Student: The target is a DUF1905 domain-containing protein from Sphingomonadales, possibly just one domain of it: MTDMVEATVPLTCWRGDRGTYHLVVITGETADAIAMHARLHRLEYGRQRGFGSVKVIARIGETQWKTSVFPQNKSAPSSSEAVGPQEREWVLLVSKKVMRAEDLAEGDEVRLELELI

The starting binder is a nanobody, numbered sequentially along its chain: EVQLVESGGRLVRTGGSLRLSCAASGFTISDYTMGWFRQAPGKEREVVAAILVAIGLTWHADFVKGRFTISRDNAKNTVYLQMNSLKPEDTAVYYCAALRASNYSGDADYWGQGTQVTVSS

The predicted pose of the binder on its target:
């Protein structure tokens, strides 16, 4: 059974070493599914792959490409926030090529489909 | 020629701190995910922390979260691992590694030789 997940998330902008990068942050149930896939992969192959990233085939609209989602630790909770076990988030970089192909801009809600490999 | 050179590993007491360095040459770290692995005798090599250098996005394994911090200095082409509140179970050889985003093999493109960290009771 192929592991397919989806999320609708805002496209955000980060300034990096070589200019501006665009990315989405995956949270919630979709992030949990990605984490479970990574755990099952480790159990099946006996070791963690890469730096804990998950390789995916990503799709937005009509554009599909191979990439990875990268784990991110959440910031320490604020003093007023009650959060259970630290929830893992996942980051997917969105290239300018993909943005042009799908006419995406910062702030857009992006419907992302991922095939977890 | 590509090299990753780790330094800073030594013997410290429980509760102590260390800073490991990984100086890269032959490539620019900005194009890579850089990170630290560790391996204790008789155990699997495990990821400790990683950084997507281009944007400064970091990840730390749960067993070290709050105690270890990965960082980078692009001008020195170097990544660091600040290790605080060290415990005897942190005793291991610590390896620096680099992985290009296009590498789907599961193994890092480059590895350092490792630096020994020993934490005494």
């Amino acid at each position: 059974m192929t592991d397919m997940v989806e999320a609708t998330v805002p496209l955000t902008c980060w300034r990096g070493d070589r200019g501006t990068y665009h990315l989405v942050v995956i949270t919630g149930e979709t992030a949990d599914a990605i984490a479970m896939h990574a755990r099952l992969h480790r159990l099946e192959y006996g070791r963690q792959r890469g730096f804990g990233s998950v390789k995916v085939i990503a799709r937005i609209g009509e554009t599909q490409w191979k990439t990875s989602v990268f784990p991110q630790n959440k910031s320490a909770p604020s003093s007023s926030e009650a959060v259970g076990p630290q929830e893992r988030e996942w980051v997917l970089l969105v290239s300018k090529k993909v943005m042009r192909a799908e006419d995406l801009a910062e702030g857009d809600e992006v419907r992302l489909e991922l095939e977890l490999i | 020629e590509v090299q990753l050179v780790e330094s800073g590993g030594r013997l410290v007491r429980t509760g102590g701190s260390l800073r490991l360095s990984c100086a890269a040459s032959g490539f620019t770290i900005s194009d890579y995910t850089m990170g630290w692995f560790r391996q204790a005798p008789g155990k699997e090599r495990e990821v400790v922390a990683a950084i997507l250098v281009a944007i400064g996005l970091t990840w730390h394994a749960d067993f070290v979260k709050g105690r270890f911090t990965i960082s980078r200095d692009n001008a020195k082409n170097t990544v660091y691992l600040q290790m605080n509140s060290l415990k005897p179970e942190d005793t291991a050889v610590y390896y620096c590694a680099a992985l290009r985003a296009s590498n789907y093999s599961g193994d890092a493109d480059y590895w350092g030789q490792g630096t020994q960290v020993t934490v005494s009771s």

Where do they meet?

Tutor: All the structures and changes in binding here come from computation, not experiment. Target F51, in a loop, lies against binder T33, F37, V47, A50, A97 and L99. The binder's CDR2 covers target strand residues Y21, F70 and V91. Binder D31, D62 and R72 form salt bridges with target R18, R88 and D17, respectively.

Student: In CDR2, A54 touches target Y21 and shares a backbone hydrogen bond with target D17. What does A54E do?

Tutor: It is predicted to be advantageous and enters the parent sequence. Glutamate keeps those contacts, reaches target R18 and hydrogen bonds to Y21, while binder I55 gains a backbone hydrogen bond to target W14. An acid plausibly suits this spot beside an arginine and a tyrosine.

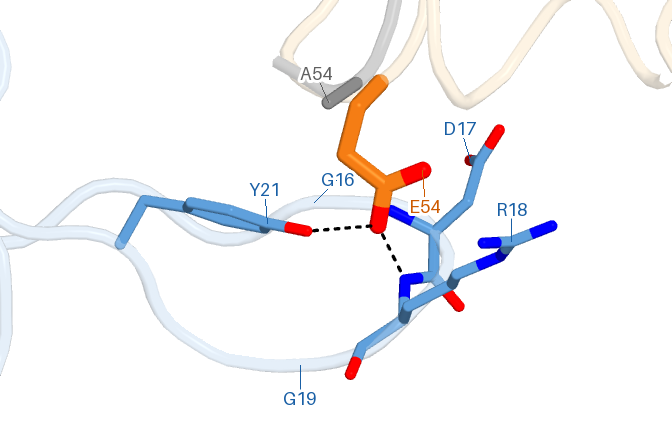
A54E near target D17, R18 and Y21, with the old side chain gray, the new one orange and target residues blue. The close-ups each come from a single predicted structure, whose polar contacts are dashed; some don't hold up in repeat predictions, and the text doesn't count them.

Student: Binder I55 also rests against target W14 and Y21. What about I55F?

Tutor: That is predicted to be damaging, so isoleucine stays. Phenylalanine touches target Y21 and L93 but loses both the packing and the hydrogen bond with W14, suggesting that the ring is the less suitable shape.

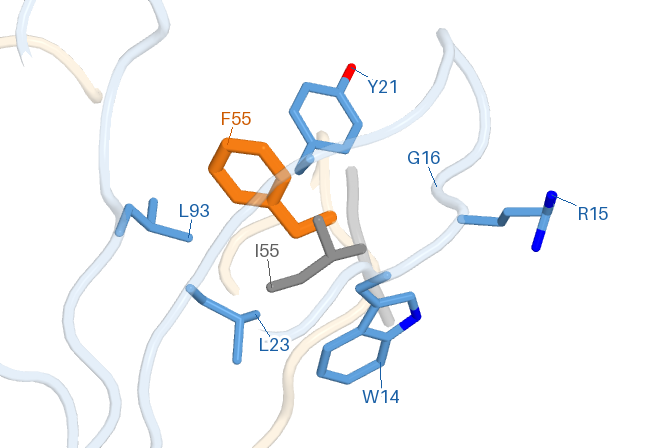
I55F beside target W14, Y21 and L93.

Student: Binder G35 grazes target F51, and binder L57 lies against target Q72 and V91. How does G35T+L57V fare?

Tutor: The pair is predicted to be severely damaging and is dropped. No reliable bound arrangement emerges, so contacts cannot explain the result or separate the mutations.

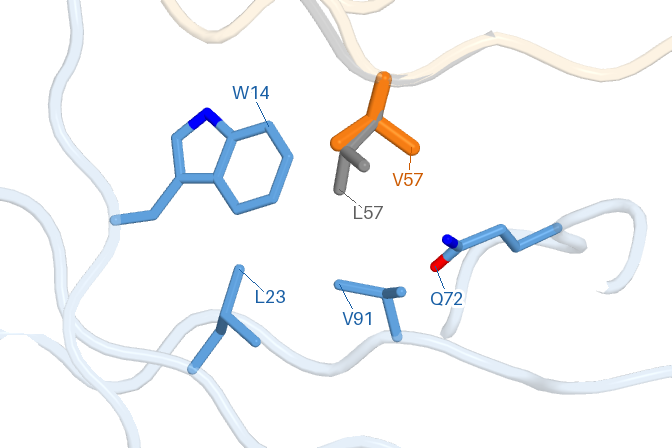
L57V, with the variant overlaid on the earlier pose, near target W14, Q72 and V91.

Student: In CDR3, L99 contacts target F51, while G106 only brushes target R49, G50 and K55. What happens with L99K+G106D?

Tutor: This variant is predicted to be advantageous, and both mutations carry forward. K99 still meets F51, presumably through its hydrocarbon stem. D106 sits against R49 and K55, forming a salt bridge with R49, and binder L57 picks up target F70. An acid suiting that basic patch is a likely reason, though neither mutation is isolated.

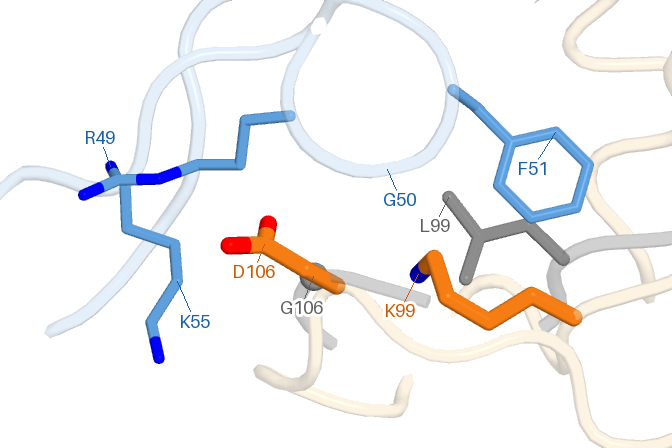
L99K+G106D with target R49, G50, F51 and K55.

Student: Binder A97 also touches target F51. What is the effect of A97T?

Tutor: It is predicted to be strongly damaging, and alanine stays. Threonine still touches F51, but binder A108 loses that ring and binder D106 stops packing against target R49. There may be too little room for a branched side chain.

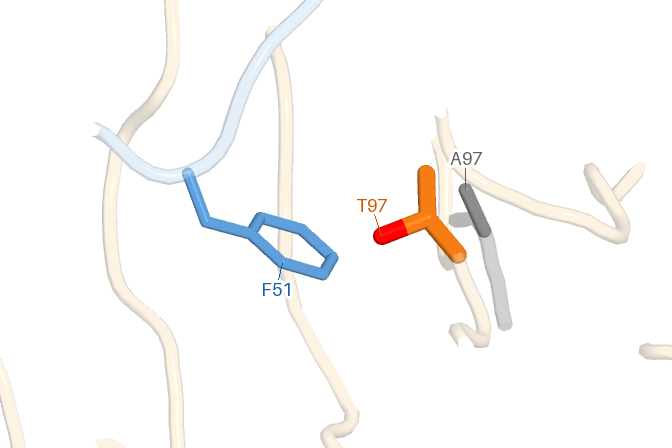
A97T next to target F51.

Student: And T33V, in CDR1, where threonine contacts the same target F51?

Tutor: It is predicted to be tolerated, with essentially no change, so the parent sequence keeps threonine. Valine touches target F70 as well as F51, but that extra contact from a similarly shaped side chain apparently adds little.

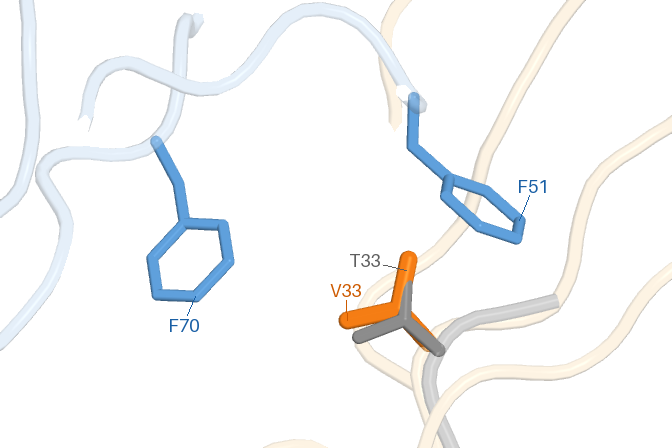
T33V beside target F51 and F70.

Student: Binder T33 and K99 both meet target F51. Binder Y104 lies along target K55, K66 and T67 and hydrogen bonds to the backbone of target V56. What about T33W+K99Y+Y104Q?

Tutor: Together they are predicted to be very damaging, and none is kept. W33 touches target F51 and F70, and Y99 bonds to the backbone of target G50, but Q104 retains only K66. The salt bridge from binder D62 to target R88 also disappears. Crowding around F51, loss of the tyrosine's contacts, or both could be responsible.

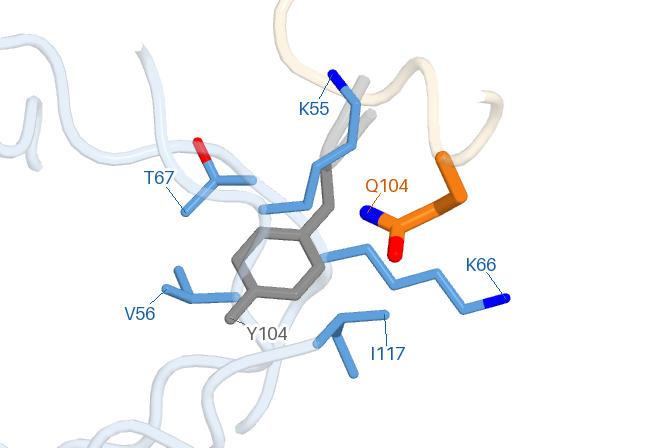
Y104Q, with the old binder overlaid on the new pose, near target K55, V56, K66 and T67.

Student: Binder L52 rests on target F70, and binder T33 on target F51. How does T33V+L52I do?

Tutor: The combination is predicted to be damaging and is set aside. Both new residues touch F70, but binder V47 loses target Q48, and binder Y104 loses its bond to target V56. Since T33V alone is neutral, isoleucine or its pairing with valine seems to be the difficulty in this sequence.

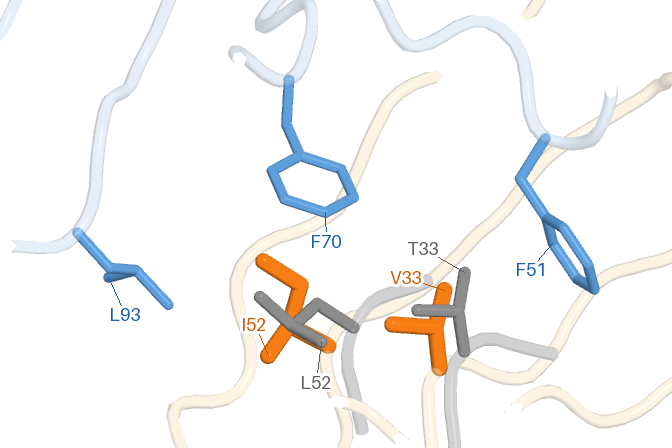
T33V+L52I with target F51, F70 and L93.

Student: Binder L57 now contacts target F70, Q72 and V91. What does L57T do?

Tutor: Leucine stays, because threonine is predicted to be damaging. It hydrogen bonds to Q72 but gives up V91, and binder R72 and N74 lose their links to target D17. The longer hydrophobic side chain may help seat CDR2.

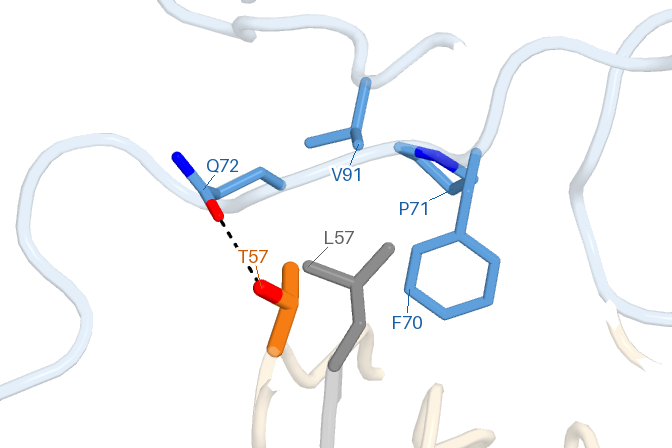
L57T near target F70, Q72 and V91.

Student: Binder D31 pairs with target R18, while binder L52 touches target F70. What about D31T+L52N?

Tutor: This is predicted to be damaging and is not adopted. T31 hardly reaches R18, N52 has no stable partner, and binder D106 trades its salt bridge with target R49 for bonds to the backbone of target F51. Removing either the charge or the hydrophobic contact could account for the cost.

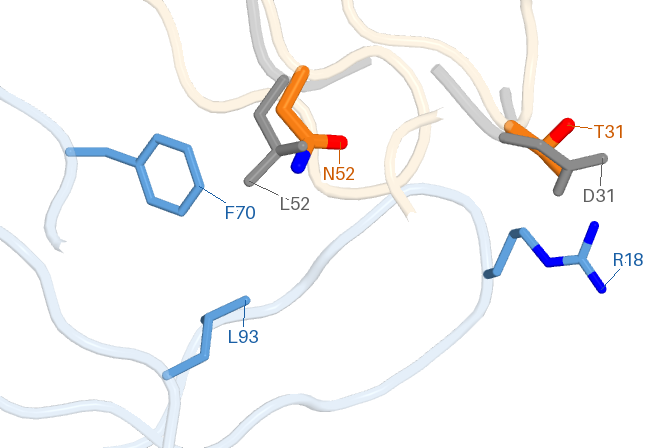
D31T+L52N with target R18, F70 and L93.

Student: Binder E54 engages target D17, R18 and Y21, and binder Y104 engages target K55, V56, K66 and T67. How does E54N+Y104Q fare?

Tutor: It is predicted to be damaging, leaving the parent sequence unchanged. N54 still hydrogen bonds to Y21 and the backbone of D17 and R18, whereas Q104 merely skims target S68. That points toward the lost tyrosine, although the missing charge at 54 may matter too.

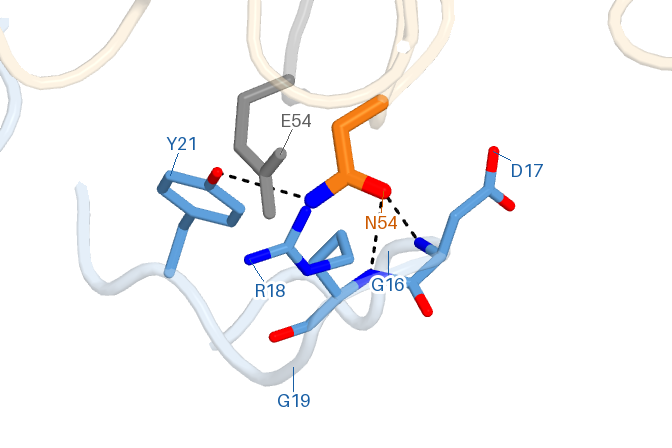
E54N beside target G16, D17, R18 and Y21.

Student: Binder Y104 has those same partners, and binder D106 touches target K55 and pairs with target R49. What happens with Y104E+D106Y?

Tutor: The pair is predicted to be tolerated, with no clear gain, so it is not carried forward. E104 makes only faint contact, but Y106 lies against target R49, G50 and K55, hydrogen bonding to R49 and the backbone of target K55 and I117. The new tyrosine may compensate for the old one.

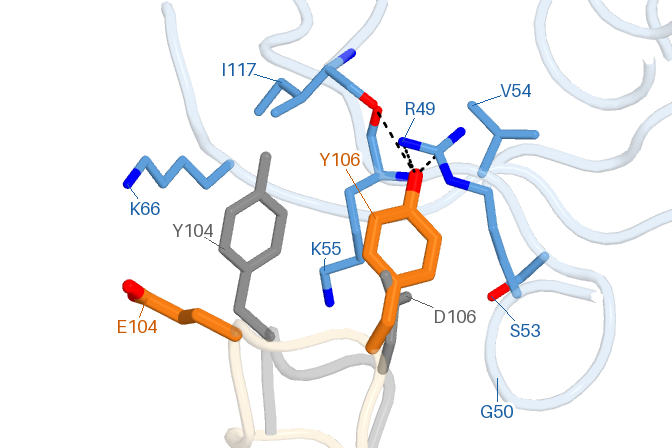
Y104E+D106Y among target R49, G50, K55, K66 and I117.

Student: Binder T33 touches target F51, while binder A101 and D109 have no lasting target contact. What about T33V+A101L+D109E?

Tutor: This variant is predicted to be advantageous and becomes the parent sequence. V33 meets target F51 and F70, L101 reaches target F70 and L93, and E109 remains without a partner. With T33V neutral alone, leucine covering that hydrophobic patch is an attractive explanation, but its share is not isolated.

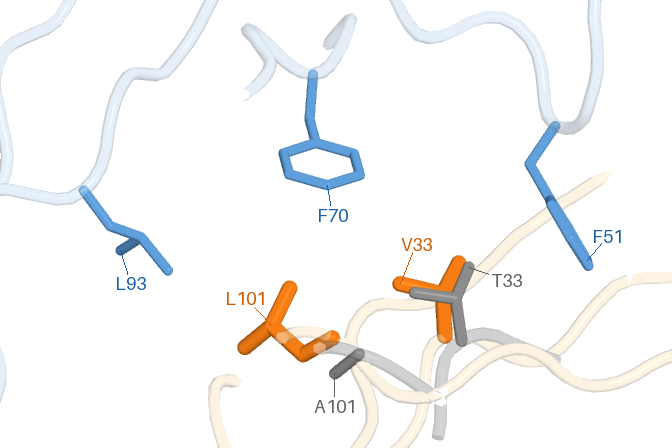
T33V+A101L with target F51, F70 and L93.

Student: Binder V53 just grazes target D17. What does V53I do?

Tutor: It is predicted to be tolerated but neutral, and valine remains. Isoleucine also only grazes D17, so the added carbon probably finds little to do, although binder D106 regains packing with target R49.

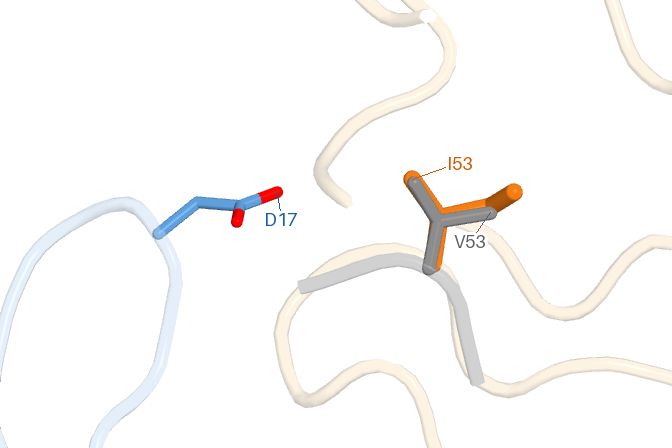
V53I near target D17.

Student: Binder L101 sits against target F70 and L93. How about L101W?

Tutor: Tryptophan is predicted to be damaging, so leucine is retained. W101 keeps L93 but loses F70, and binder E54 loses its backbone-to-backbone bond with target D17. The large ring may fit poorly enough to shift the binder.

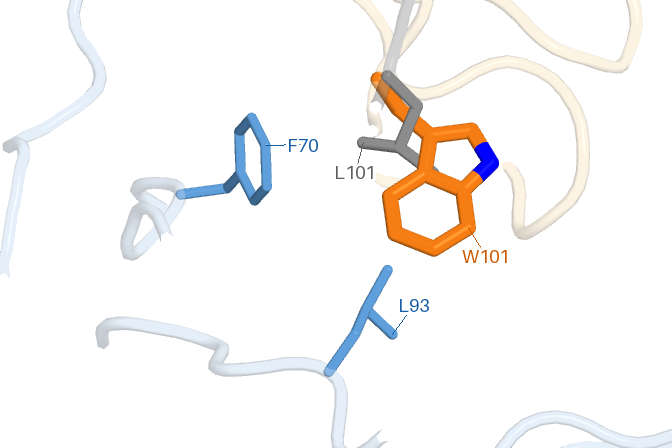
L101W beside target F70 and L93.

Student: Binder A97 touches target F51, and binder D106 engages target R49 and K55. What is the result of A97S+D106W?

Tutor: It is predicted to be heavily damaging, and neither mutation is kept. S97 still meets F51. W106 lies against R49 and K55 and shares a backbone bond with target G50, but the salt bridge is gone, as is the one between binder R72 and target D17. A hydroxyl beside F51, as with A97T, or the loss of the acid could contribute.

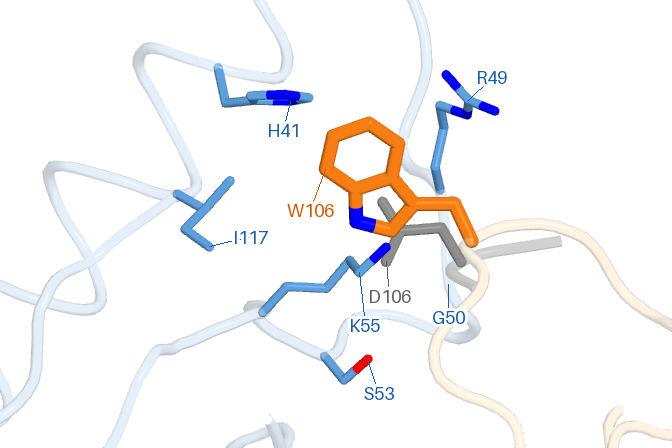
D106W near target R49, G50 and K55.

Student: Binder L57 touches target Q72 and V91, binder Y104 spans target K55, V56, K66 and T67, and binder D106 pairs with target R49. What about L57V+Y104F+D106I?

Tutor: The trio is predicted to be severely damaging and is discarded. V57 adds target W14 and F70, but F104 lacks the bond to V56, I106 cannot form a salt bridge, and binder E54 loses bonds to target D17 and Y21. Extra hydrophobic contact apparently fails to replace these polar links.

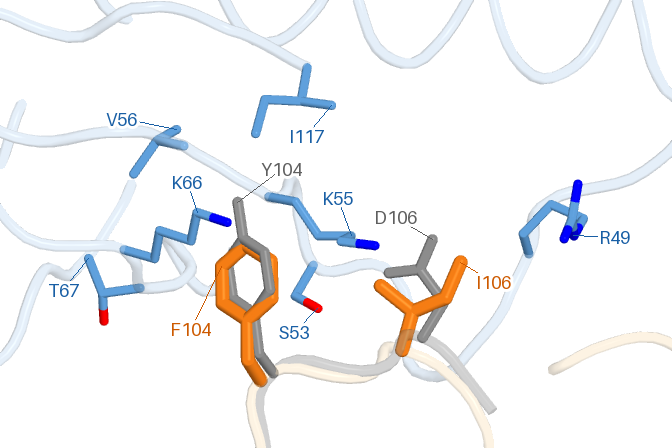
Y104F+D106I with target R49, K55, V56, K66 and T67.

Student: And D106I alone, replacing the partner of target R49 and K55?

Tutor: It is predicted to be damaging, though less so than the trio, and aspartate stays. Isoleucine touches target R49, G50 and K55 without the salt bridge, and binder Y104 loses its bond to target V56. Given the tolerated variant with tyrosine here, the position seems to favor a side chain that can bond to R49.

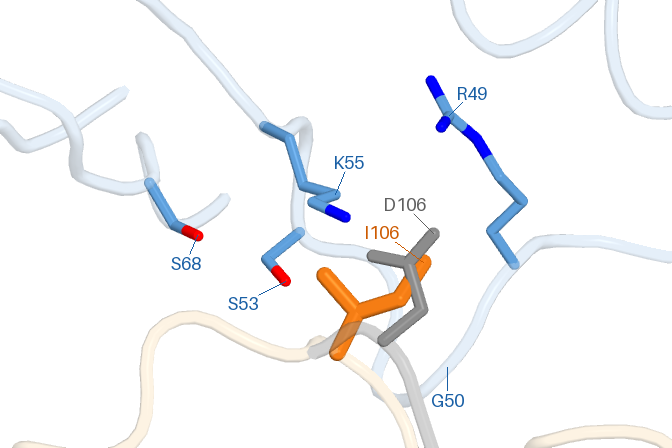
D106I beside target R49, G50 and K55.

Student: Binder L52 contacts target F70, and binder T58 lightly brushes target P71, Q72 and N73. How does L52I+T58A fare?

Tutor: The pair is predicted to be advantageous, and both join the parent sequence. I52 keeps F70, A58 has no consistent partner, and binder L57 loses target Q72, so the contacts do not explain the gain. Because T33V+L52I is unfavorable in the earlier sequence, either T58A or the changed surroundings may make the difference.

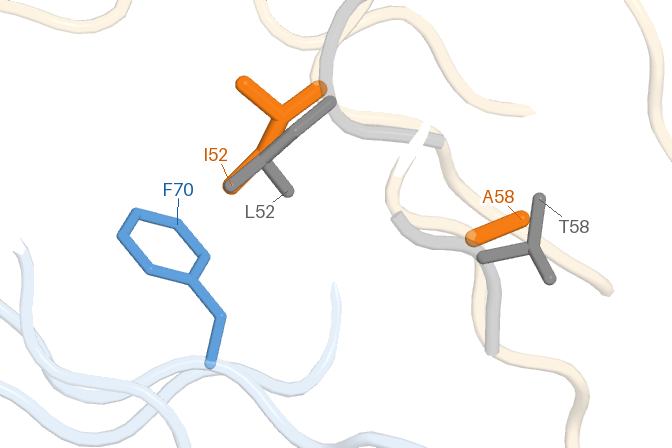
L52I+T58A with target F70.

Student: Which design is best overall?

Tutor: The one carrying T33V+L52I+A54E+T58A+L99K+A101L+G106D+D109E, a set predicted to be highly advantageous over the start, with a confidently modelled interface: EVQLVESGGRLVRTGGSLRLSCAASGFTISDYVMGWFRQAPGKEREVVAAIIVEIGLAWHADFVKGRFTISRDNAKNTVYLQMNSLKPEDTAVYYCAAKRLSNYSDDAEYWGQGTQVTVSS

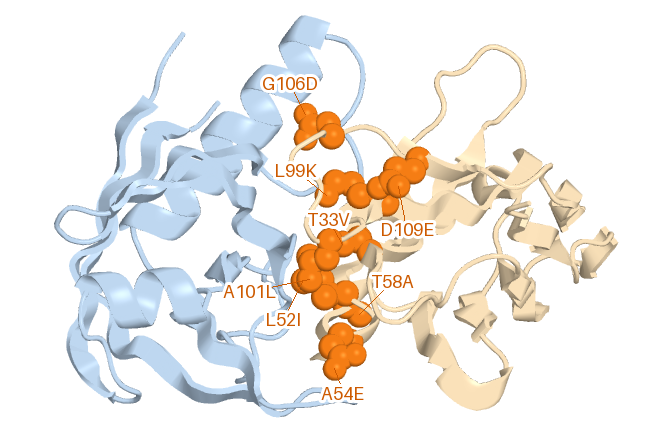
The whole final complex, with the target pale blue, the binder pale orange and side chains that differ from the start as orange spheres.

Student: What does this target want from a binder?

Tutor: The predictions favor a closely fitted hydrophobic center. Target F51 is surrounded by binder V33, F37, V47, A50, W59, A97, K99 and A108, with small, nonpolar alanine preferred at 97. Medium aliphatic side chains at binder 52, 55, 57 and 101 suit the surface formed by target W14, Y21, F70, V91 and L93.

Around that center, they favor matched polar partners: acids at binder 31 and 54 for target R18, at 62 for target R88 and at 106 for target R49, with binder R72 facing target D17. Tyrosine at binder 104 supplies both packing and a bond to the target's backbone, and its replacement is tolerated only in the variant with tyrosine at 106.

They argue against threonine at binder 57 or 97, phenylalanine at 55, tryptophan at 101, and trading the polar link at 106 for plain hydrophobic bulk.